# Mutating a minibinder against a Halovenus DUF2795 protein

The target is a DUF2795 domain-containing protein from Halovenus.

Target sequence: MAARPPSNDLDDEPDTVEFGIVALEARVDDRGVSFPISAGELEAAHGDLRLAVDPSGAKITLAEALAACEQERFESKQDLLNAMHPVFEEKRSSTGLIGRLRALVPF

Starting minibinder: SLRREVERDLRRLAKYYKKKGMSKEEILSNLAMYTDIMYILAAPDPQGFAGKFNRKKGRLILFKNGRKIVEFDLEEFLN

The predicted pose of the binder on its target:
Amino acid sequence: MAARPPSNDLDDEPDTVEFGIVALEARVDDRGVSFPISAGELEAAHGDLRLAVDPSGAKITLAEALAACEQERFESKQDLLNAMHPVFEEKRSSTGLIGRLRALVPF
Amino acid sequence: SLRREVERDLRRLAKYYKKKGMSKEEILSNLAMYTDIMYILAAPDPQGFAGKFNRKKGRLILFKNGRKIVEFDLEEFLN
């Protein structure tokens, strides 16, 4: 279930960064994407969108995310979000996470 | 519990980062990254993780599968 995050927490504060699948959902909502839509149509119209993947604000573009996704047509917003979960999870693979954790902890 | 372990680690990390002369925003970003990683690594799977983070005030909310699982006020660890 890709439930919307609570709207009255951080949404009104400046400098708030949404990251992970929540960032994709927010951008899709903001742009008013209509479904069904193909990956090609989505890339052509919105491929430049930048999507934060972690709290640091590291980003991928929607074009990059779509290129990593095997699904080429999305029947609904939920279908798109479900298809994109593995893409965001791969950007946060456990192999890379342990190395990043090591870099954060000096002791 | 995971939360208590993370909070203990955050206090130690904040002290270290302050001694290194890091800016407030950089410290908060590092604490947020540490927290995010710890929750992912402790989970049975990495699926469905997402969040919201305020870079200046240090409010961090983590979601798993669309549900809020934890919220931190990371600024508390700078004091």
């Amino acid at each position: 279930m890709a439930a919307r995050p609570p709207s009255n927490d951080l949404d009104d504060e400046p400098d708030t960064v949404e990251f992970g699948i929540v960032a994709l959902e927010a951008r899709v909502d903001d742009r008013g994407v209509s479904f069904p839509i193909s990956a090609g149509e989505l890339e052509a119209a919105h491929g430049d969108l930048r999507l934060a993947v972690d709290p640091s604000g590291a980003k991928i573009t929607l074009a990059e995310a779509l290129a990593a996704c095997e699904q080429e047509r999305f029947e609904s917003k939920q279908d798109l979000l479900n298809a994109m979960h593995p893409v965001f999870e791969e950007k946060r693979s456990s192999t890379g996470l342990i190395g990043r954790l090591r870099a954060l902890v000096p002791f | 519990s995971l939360r208590r372990e993370v909070e203990r680690d955050l206090r130690r990390l904040a002290k270290y980062y302050k001694k290194k002369g890091m800016s407030k925003e950089e410290i908060l970003s590092n604490l947020a990254m540490y927290t995010d990683i710890m929750y992912i690594l402790a989970a049975p799977d990495p699926q469905g993780f997402a969040g919201k983070f305020n870079r200046k005030k240090g409010r961090l909310i983590l979601f798993k599968n669309g549900r809020k699982i934890v919220e931190f006020d990371l600024e508390e660890f700078l004091n």

All structures and binding effects described here are computed, and none has been measured.

## E5->F + Q47->K

The mutant E5->F + Q47->K is a better predicted binder and becomes the best design so far. Binder position 5, in helix 1, has no steady target contact before or after. Loop residue 47 rests against target E89 in both forms. Lysine plausibly suits that acidic neighbor, although no salt bridge appears and neither mutation can be credited alone.

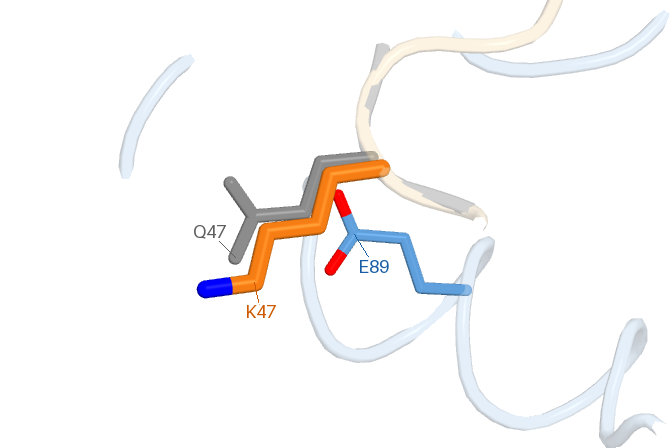
Q47->K beside target E89, with the old side chain gray, the new one orange and target residues blue. Each close-up shows one of several predicted models, with close polar atoms joined by dashes; the description keeps to bonds found in a majority of the models.

## S29->D + D36->F

S29->D + D36->F, both in helix 2, ranks about the same and is not kept. Position 29 loses its faint contact with target P55 and S56. Position 36 gives up a salt bridge to target R92 and instead packs against F19, D54 and R92, as well as P55 as before. Gains and losses may cancel.

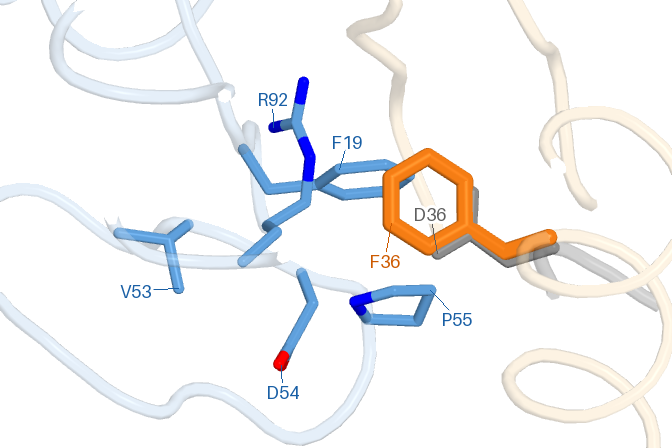
D36->F among target F19, V53, D54, P55 and R92.

## G51->N

G51->N is predicted to bind far worse and is discarded. Binder G51, in strand 1, hydrogen-bonds backbone to backbone with target F19. The mutant cannot be placed reliably on the target, so its contacts are unknown. The strand pairing may leave no room for a side chain here.

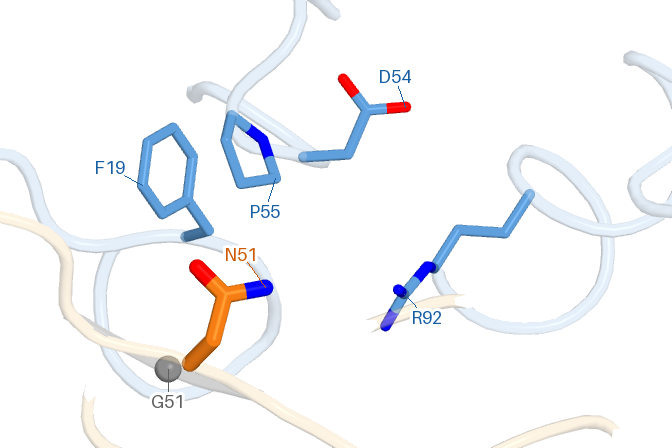
G51->N with target F19, D54, P55 and R92.

## K68->H

K68->H leaves predicted binding essentially unchanged and is set aside. Neither side chain makes lasting contact with the target from this position in strand 3.

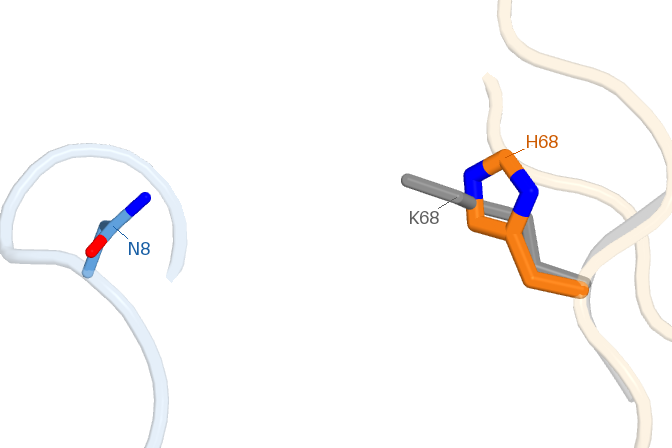
K68->H with target N8.

## K52->Y + L62->Q

K52->Y + L62->Q is computed to be favorable and becomes the best design so far. In strand 1, K52 packs against target E18, whereas the tyrosine also reaches L10, T16 and V22. Position 62, in strand 2, trades a glancing contact with target F19 for one with R92. Binder K56 loses its salt bridge to target D15. Wider coverage by the ring could explain the gain, but the mutations are not tested apart.

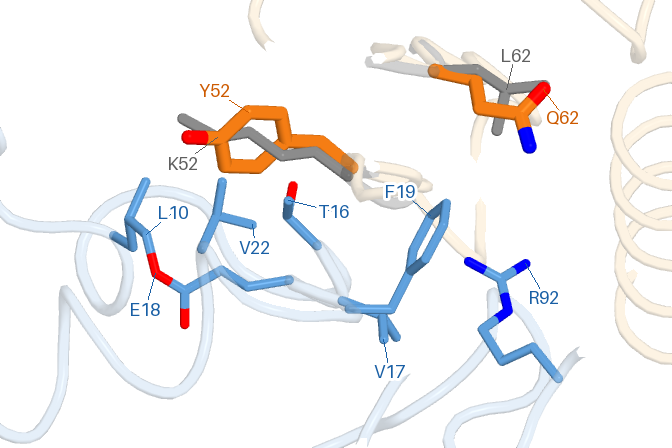
K52->Y + L62->Q with target L10, T16, E18, F19, V22 and R92.

## D36->F

On its own, D36->F is predicted to bind better, and it joins the best design so far. The ring again settles among target F19, D54, P55 and R92, and binder F49 gains a backbone hydrogen bond to R92. Filling this partly nonpolar site appears to outweigh the lost salt bridge. S29->D may have masked the benefit earlier, though positions 52 and 62 have also changed since then.

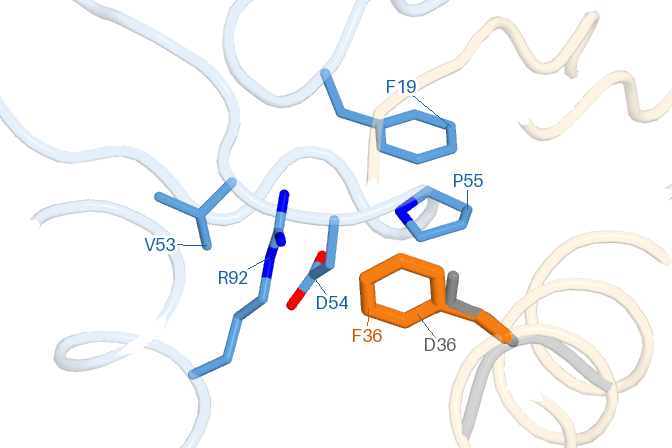
D36->F with target F19, V53, D54, P55 and R92.

## I37->E

I37->E is a far poorer predicted binder and is dropped. From helix 2, isoleucine packs against L97, R100 and L101 on a target helix, while glutamate only grazes L97 and R100. Binder Y17 and N30 also lose hold of target L104, and Y34 of L101. A charge on this leucine-rich surface seems to loosen the whole patch, even with an arginine nearby.

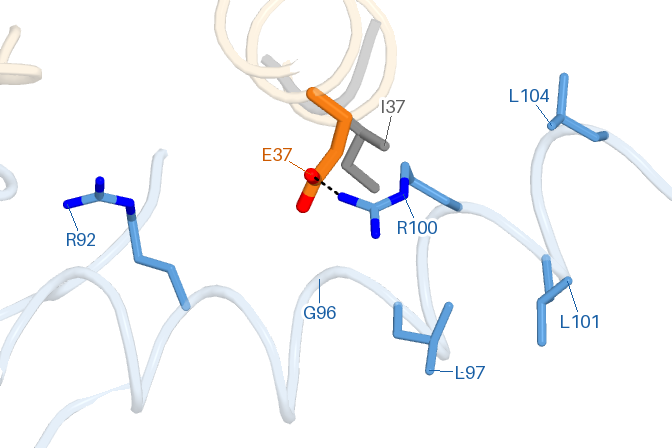
I37->E with target L97, R100, L101 and L104.

## Y52->L

With Y52->L the design ranks about the same, so tyrosine stays. Leucine covers the same target residues, T16, E18 and V22, suggesting that an aromatic ring is not essential.

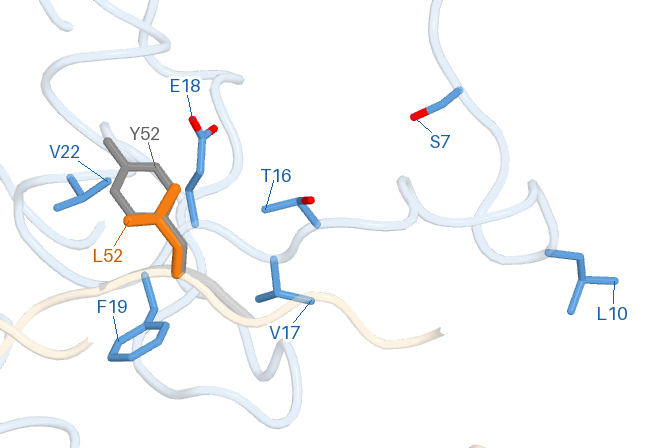
Y52->L with target T16, E18 and V22.

## R55->K

R55->K is computed to be neutral and is not adopted. This binder loop residue keeps its backbone hydrogen bond to target D15 and its packing on V17, and now also leans on D15. Either long, positive side chain seems to serve.

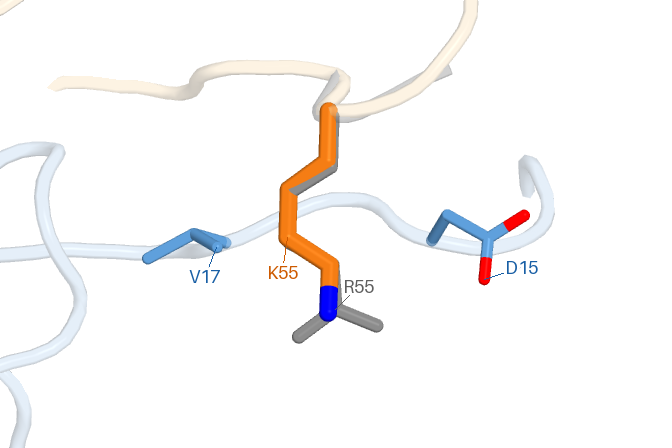
R55->K beside target D15 and V17.

## F36->Y

F36->Y is expected to hurt, so phenylalanine stays. Tyrosine retains the ring's packing partners and adds a hydrogen bond to the backbone of target V53. Meanwhile, the backbone hydrogen bond to target R92 passes from binder F49 to P46. Burying the hydroxyl may cost more than its bond repays, or may disturb the neighbors.

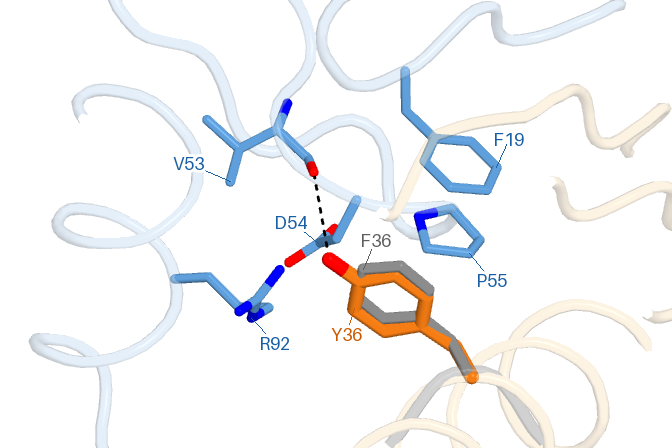
F36->Y among target F19, V53, D54, P55 and R92.

## A32->L + Y52->F

A32->L + Y52->F ranks far worse and is rejected. In helix 2, A32 sits against target P55. The leucine finds no steady partner, and binder M33 loses target D54. F52 preserves the tyrosine's contacts, so crowding at position 32 is the likelier cause, though it is not isolated.

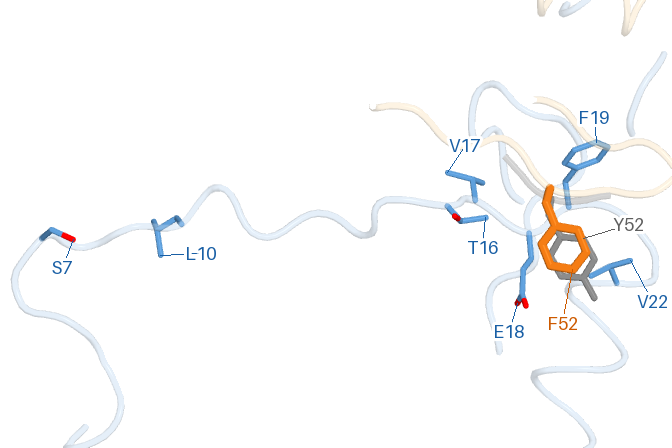
Y52->F with target T16, E18 and V22.

## I61->Y

I61->Y makes no clear difference to predicted binding and is left out. Both side chains merely brush target F19 from strand 2, so the added bulk finds little use.

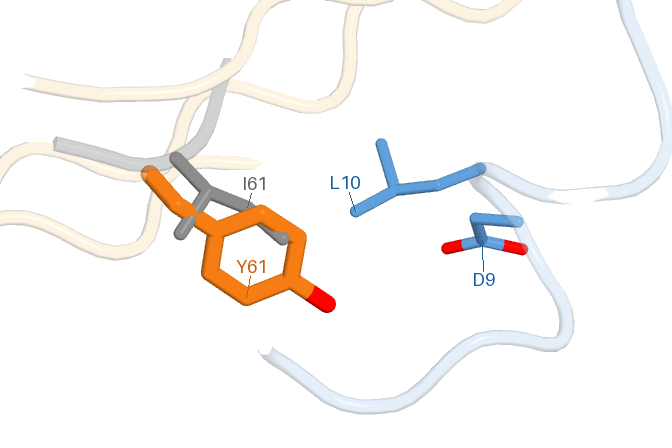
I61->Y with target D9 and L10.

## F53->D

F53->D is computed to be strongly unfavorable and is not kept. This strand 1 position still hydrogen-bonds to the backbone of target V17 and touches P55, but binder L60 loses its packing on target F19. Replacing a large ring with a small charged group probably disrupts the nonpolar cluster beside the paired strands.

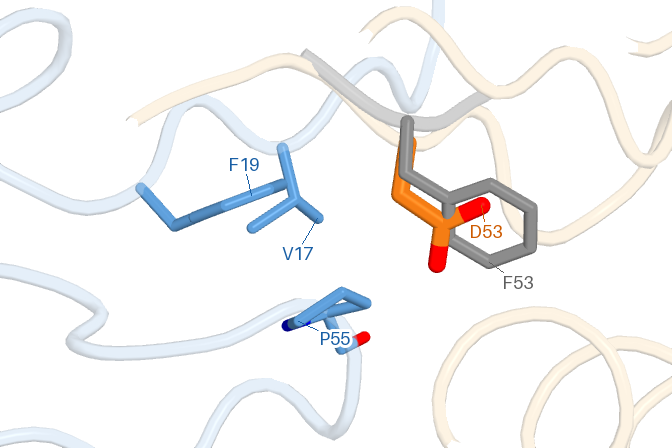
F53->D with target V17, F19 and P55.

## F36->Y + R55->K

The mutant F36->Y + R55->K is a poorer predicted binder and is discarded. Y36 again bonds to the backbone of target V53, binder F49 again loses its bond to target R92, and K55 holds target D15 and V17. The single mutants point to the tyrosine as the liability.

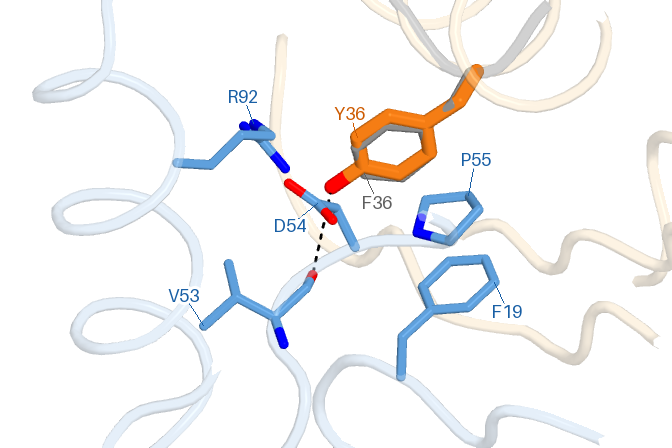
F36->Y with target F19, V53, D54, P55 and R92.

## L41->M + F49->K

L41->M + F49->K is predicted to bind much worse and is dropped. Position 41, in helix 2, shifts from target I98 to L101. Position 49, in strand 1, keeps its backbone hydrogen bond to target R92 but brings a positive charge near that arginine. Repulsion or altered packing could be responsible, and the contacts do not settle which.

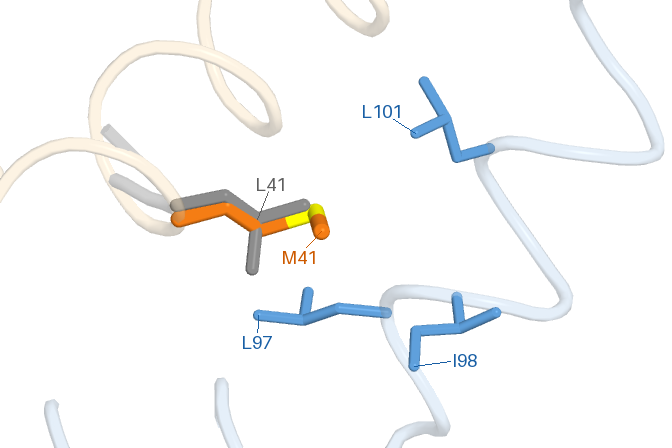
L41->M with target L97, I98 and L101.

## Y52->W

Y52->W ranks level with the best design so far and is not adopted. Tryptophan packs on target T16 and E18 but no longer on V22, so a larger ring brings no wider coverage.

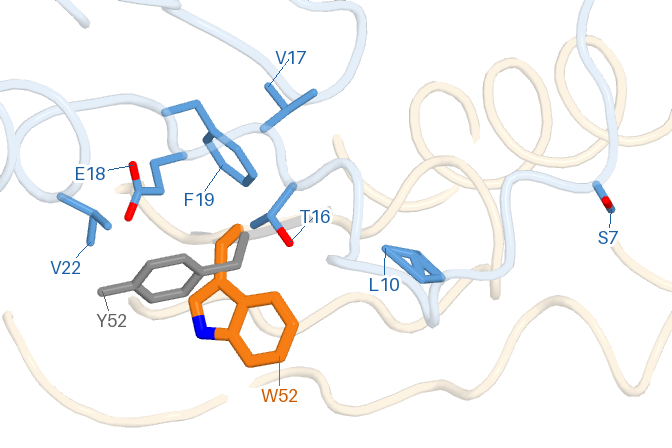
Y52->W with target T16, E18 and V22.

## K57->R

K57->R is expected neither to help nor to hurt, and lysine remains. The swap preserves the charge at a binder loop position that has no steady target contact in either form.

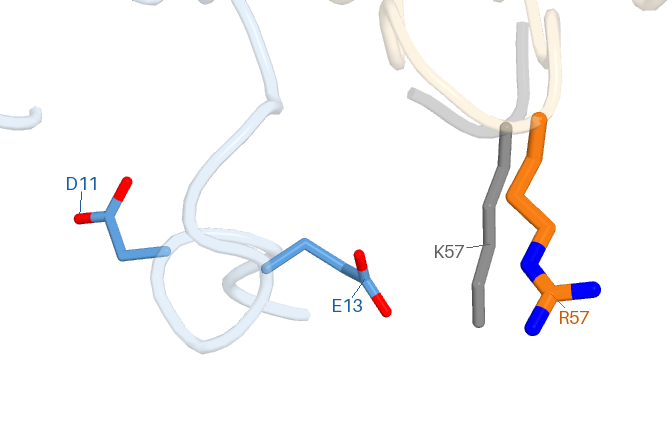
K57->R with target D11 and E13.

## I37->T + R55->E

I37->T + R55->E is expected to hurt badly and is rejected. The smaller, more polar T37 still touches target L97 and L101 but loses R100. Binder M33 and F36 both lose target D54, and F36 also loses R92. E55 keeps the backbone bond to target D15 while placing like charges together. Either mutation could contribute.

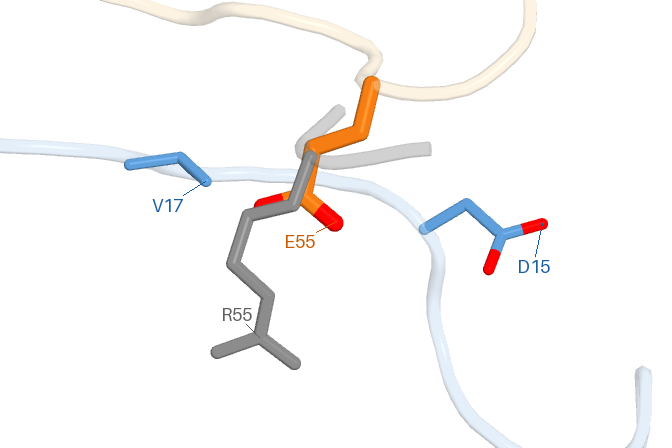
R55->E beside target D15 and V17.

## The final design

The best design overall carries E5->F + D36->F + Q47->K + K52->Y + L62->Q. It is a far better predicted binder than the starting design, and its interface is modelled with confidence.

Final sequence: SLRRFVERDLRRLAKYYKKKGMSKEEILSNLAMYTFIMYILAAPDPKGFAGYFNRKKGRLIQFKNGRKIVEFDLEEFLN

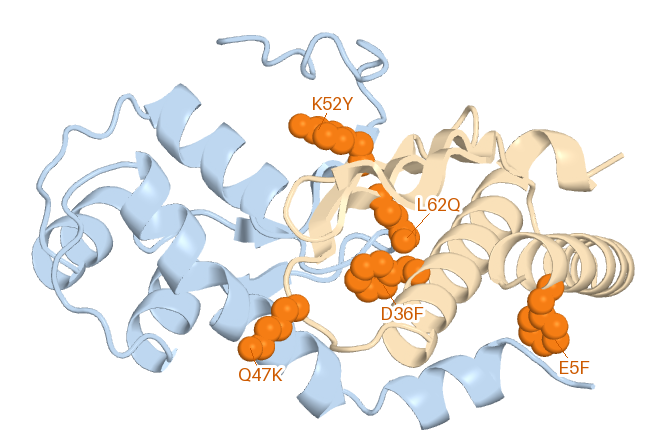
The final complex, with the target pale blue, the binder pale orange and side chains that differ from the start as orange spheres.

## What this target wants from a binder

The predictions favor a binder that combines strand pairing with a nonpolar helical face. Binder G51, F53 and R55 form backbone hydrogen bonds with target F19, V17 and D15. Glycine is preferred to asparagine at 51, and phenylalanine to aspartate at 53. Position 52 accepts tyrosine, leucine or tryptophan over target T16 and E18. Arginine or lysine suits position 55, and lysine at 47 plausibly complements target E89.

On binder helix 2, the predictions favor phenylalanine at 36, between target F19, P55 and R92, over both aspartate and tyrosine. They favor isoleucine at 37 against target L97 and L101, with binder Y34, M38, I40 and L41 extending the nonpolar patch.

The changes to avoid are an acid at 37 or 53, asparagine at 51 and a ring hydroxyl at 36. Bulk at 32, threonine at 37, methionine at 41, lysine at 49 and glutamate at 55 are also suspect, though each appears only in a double mutant. The substitutions at binder positions 57, 61 and 68, which have little or no target contact, offer no predicted gain.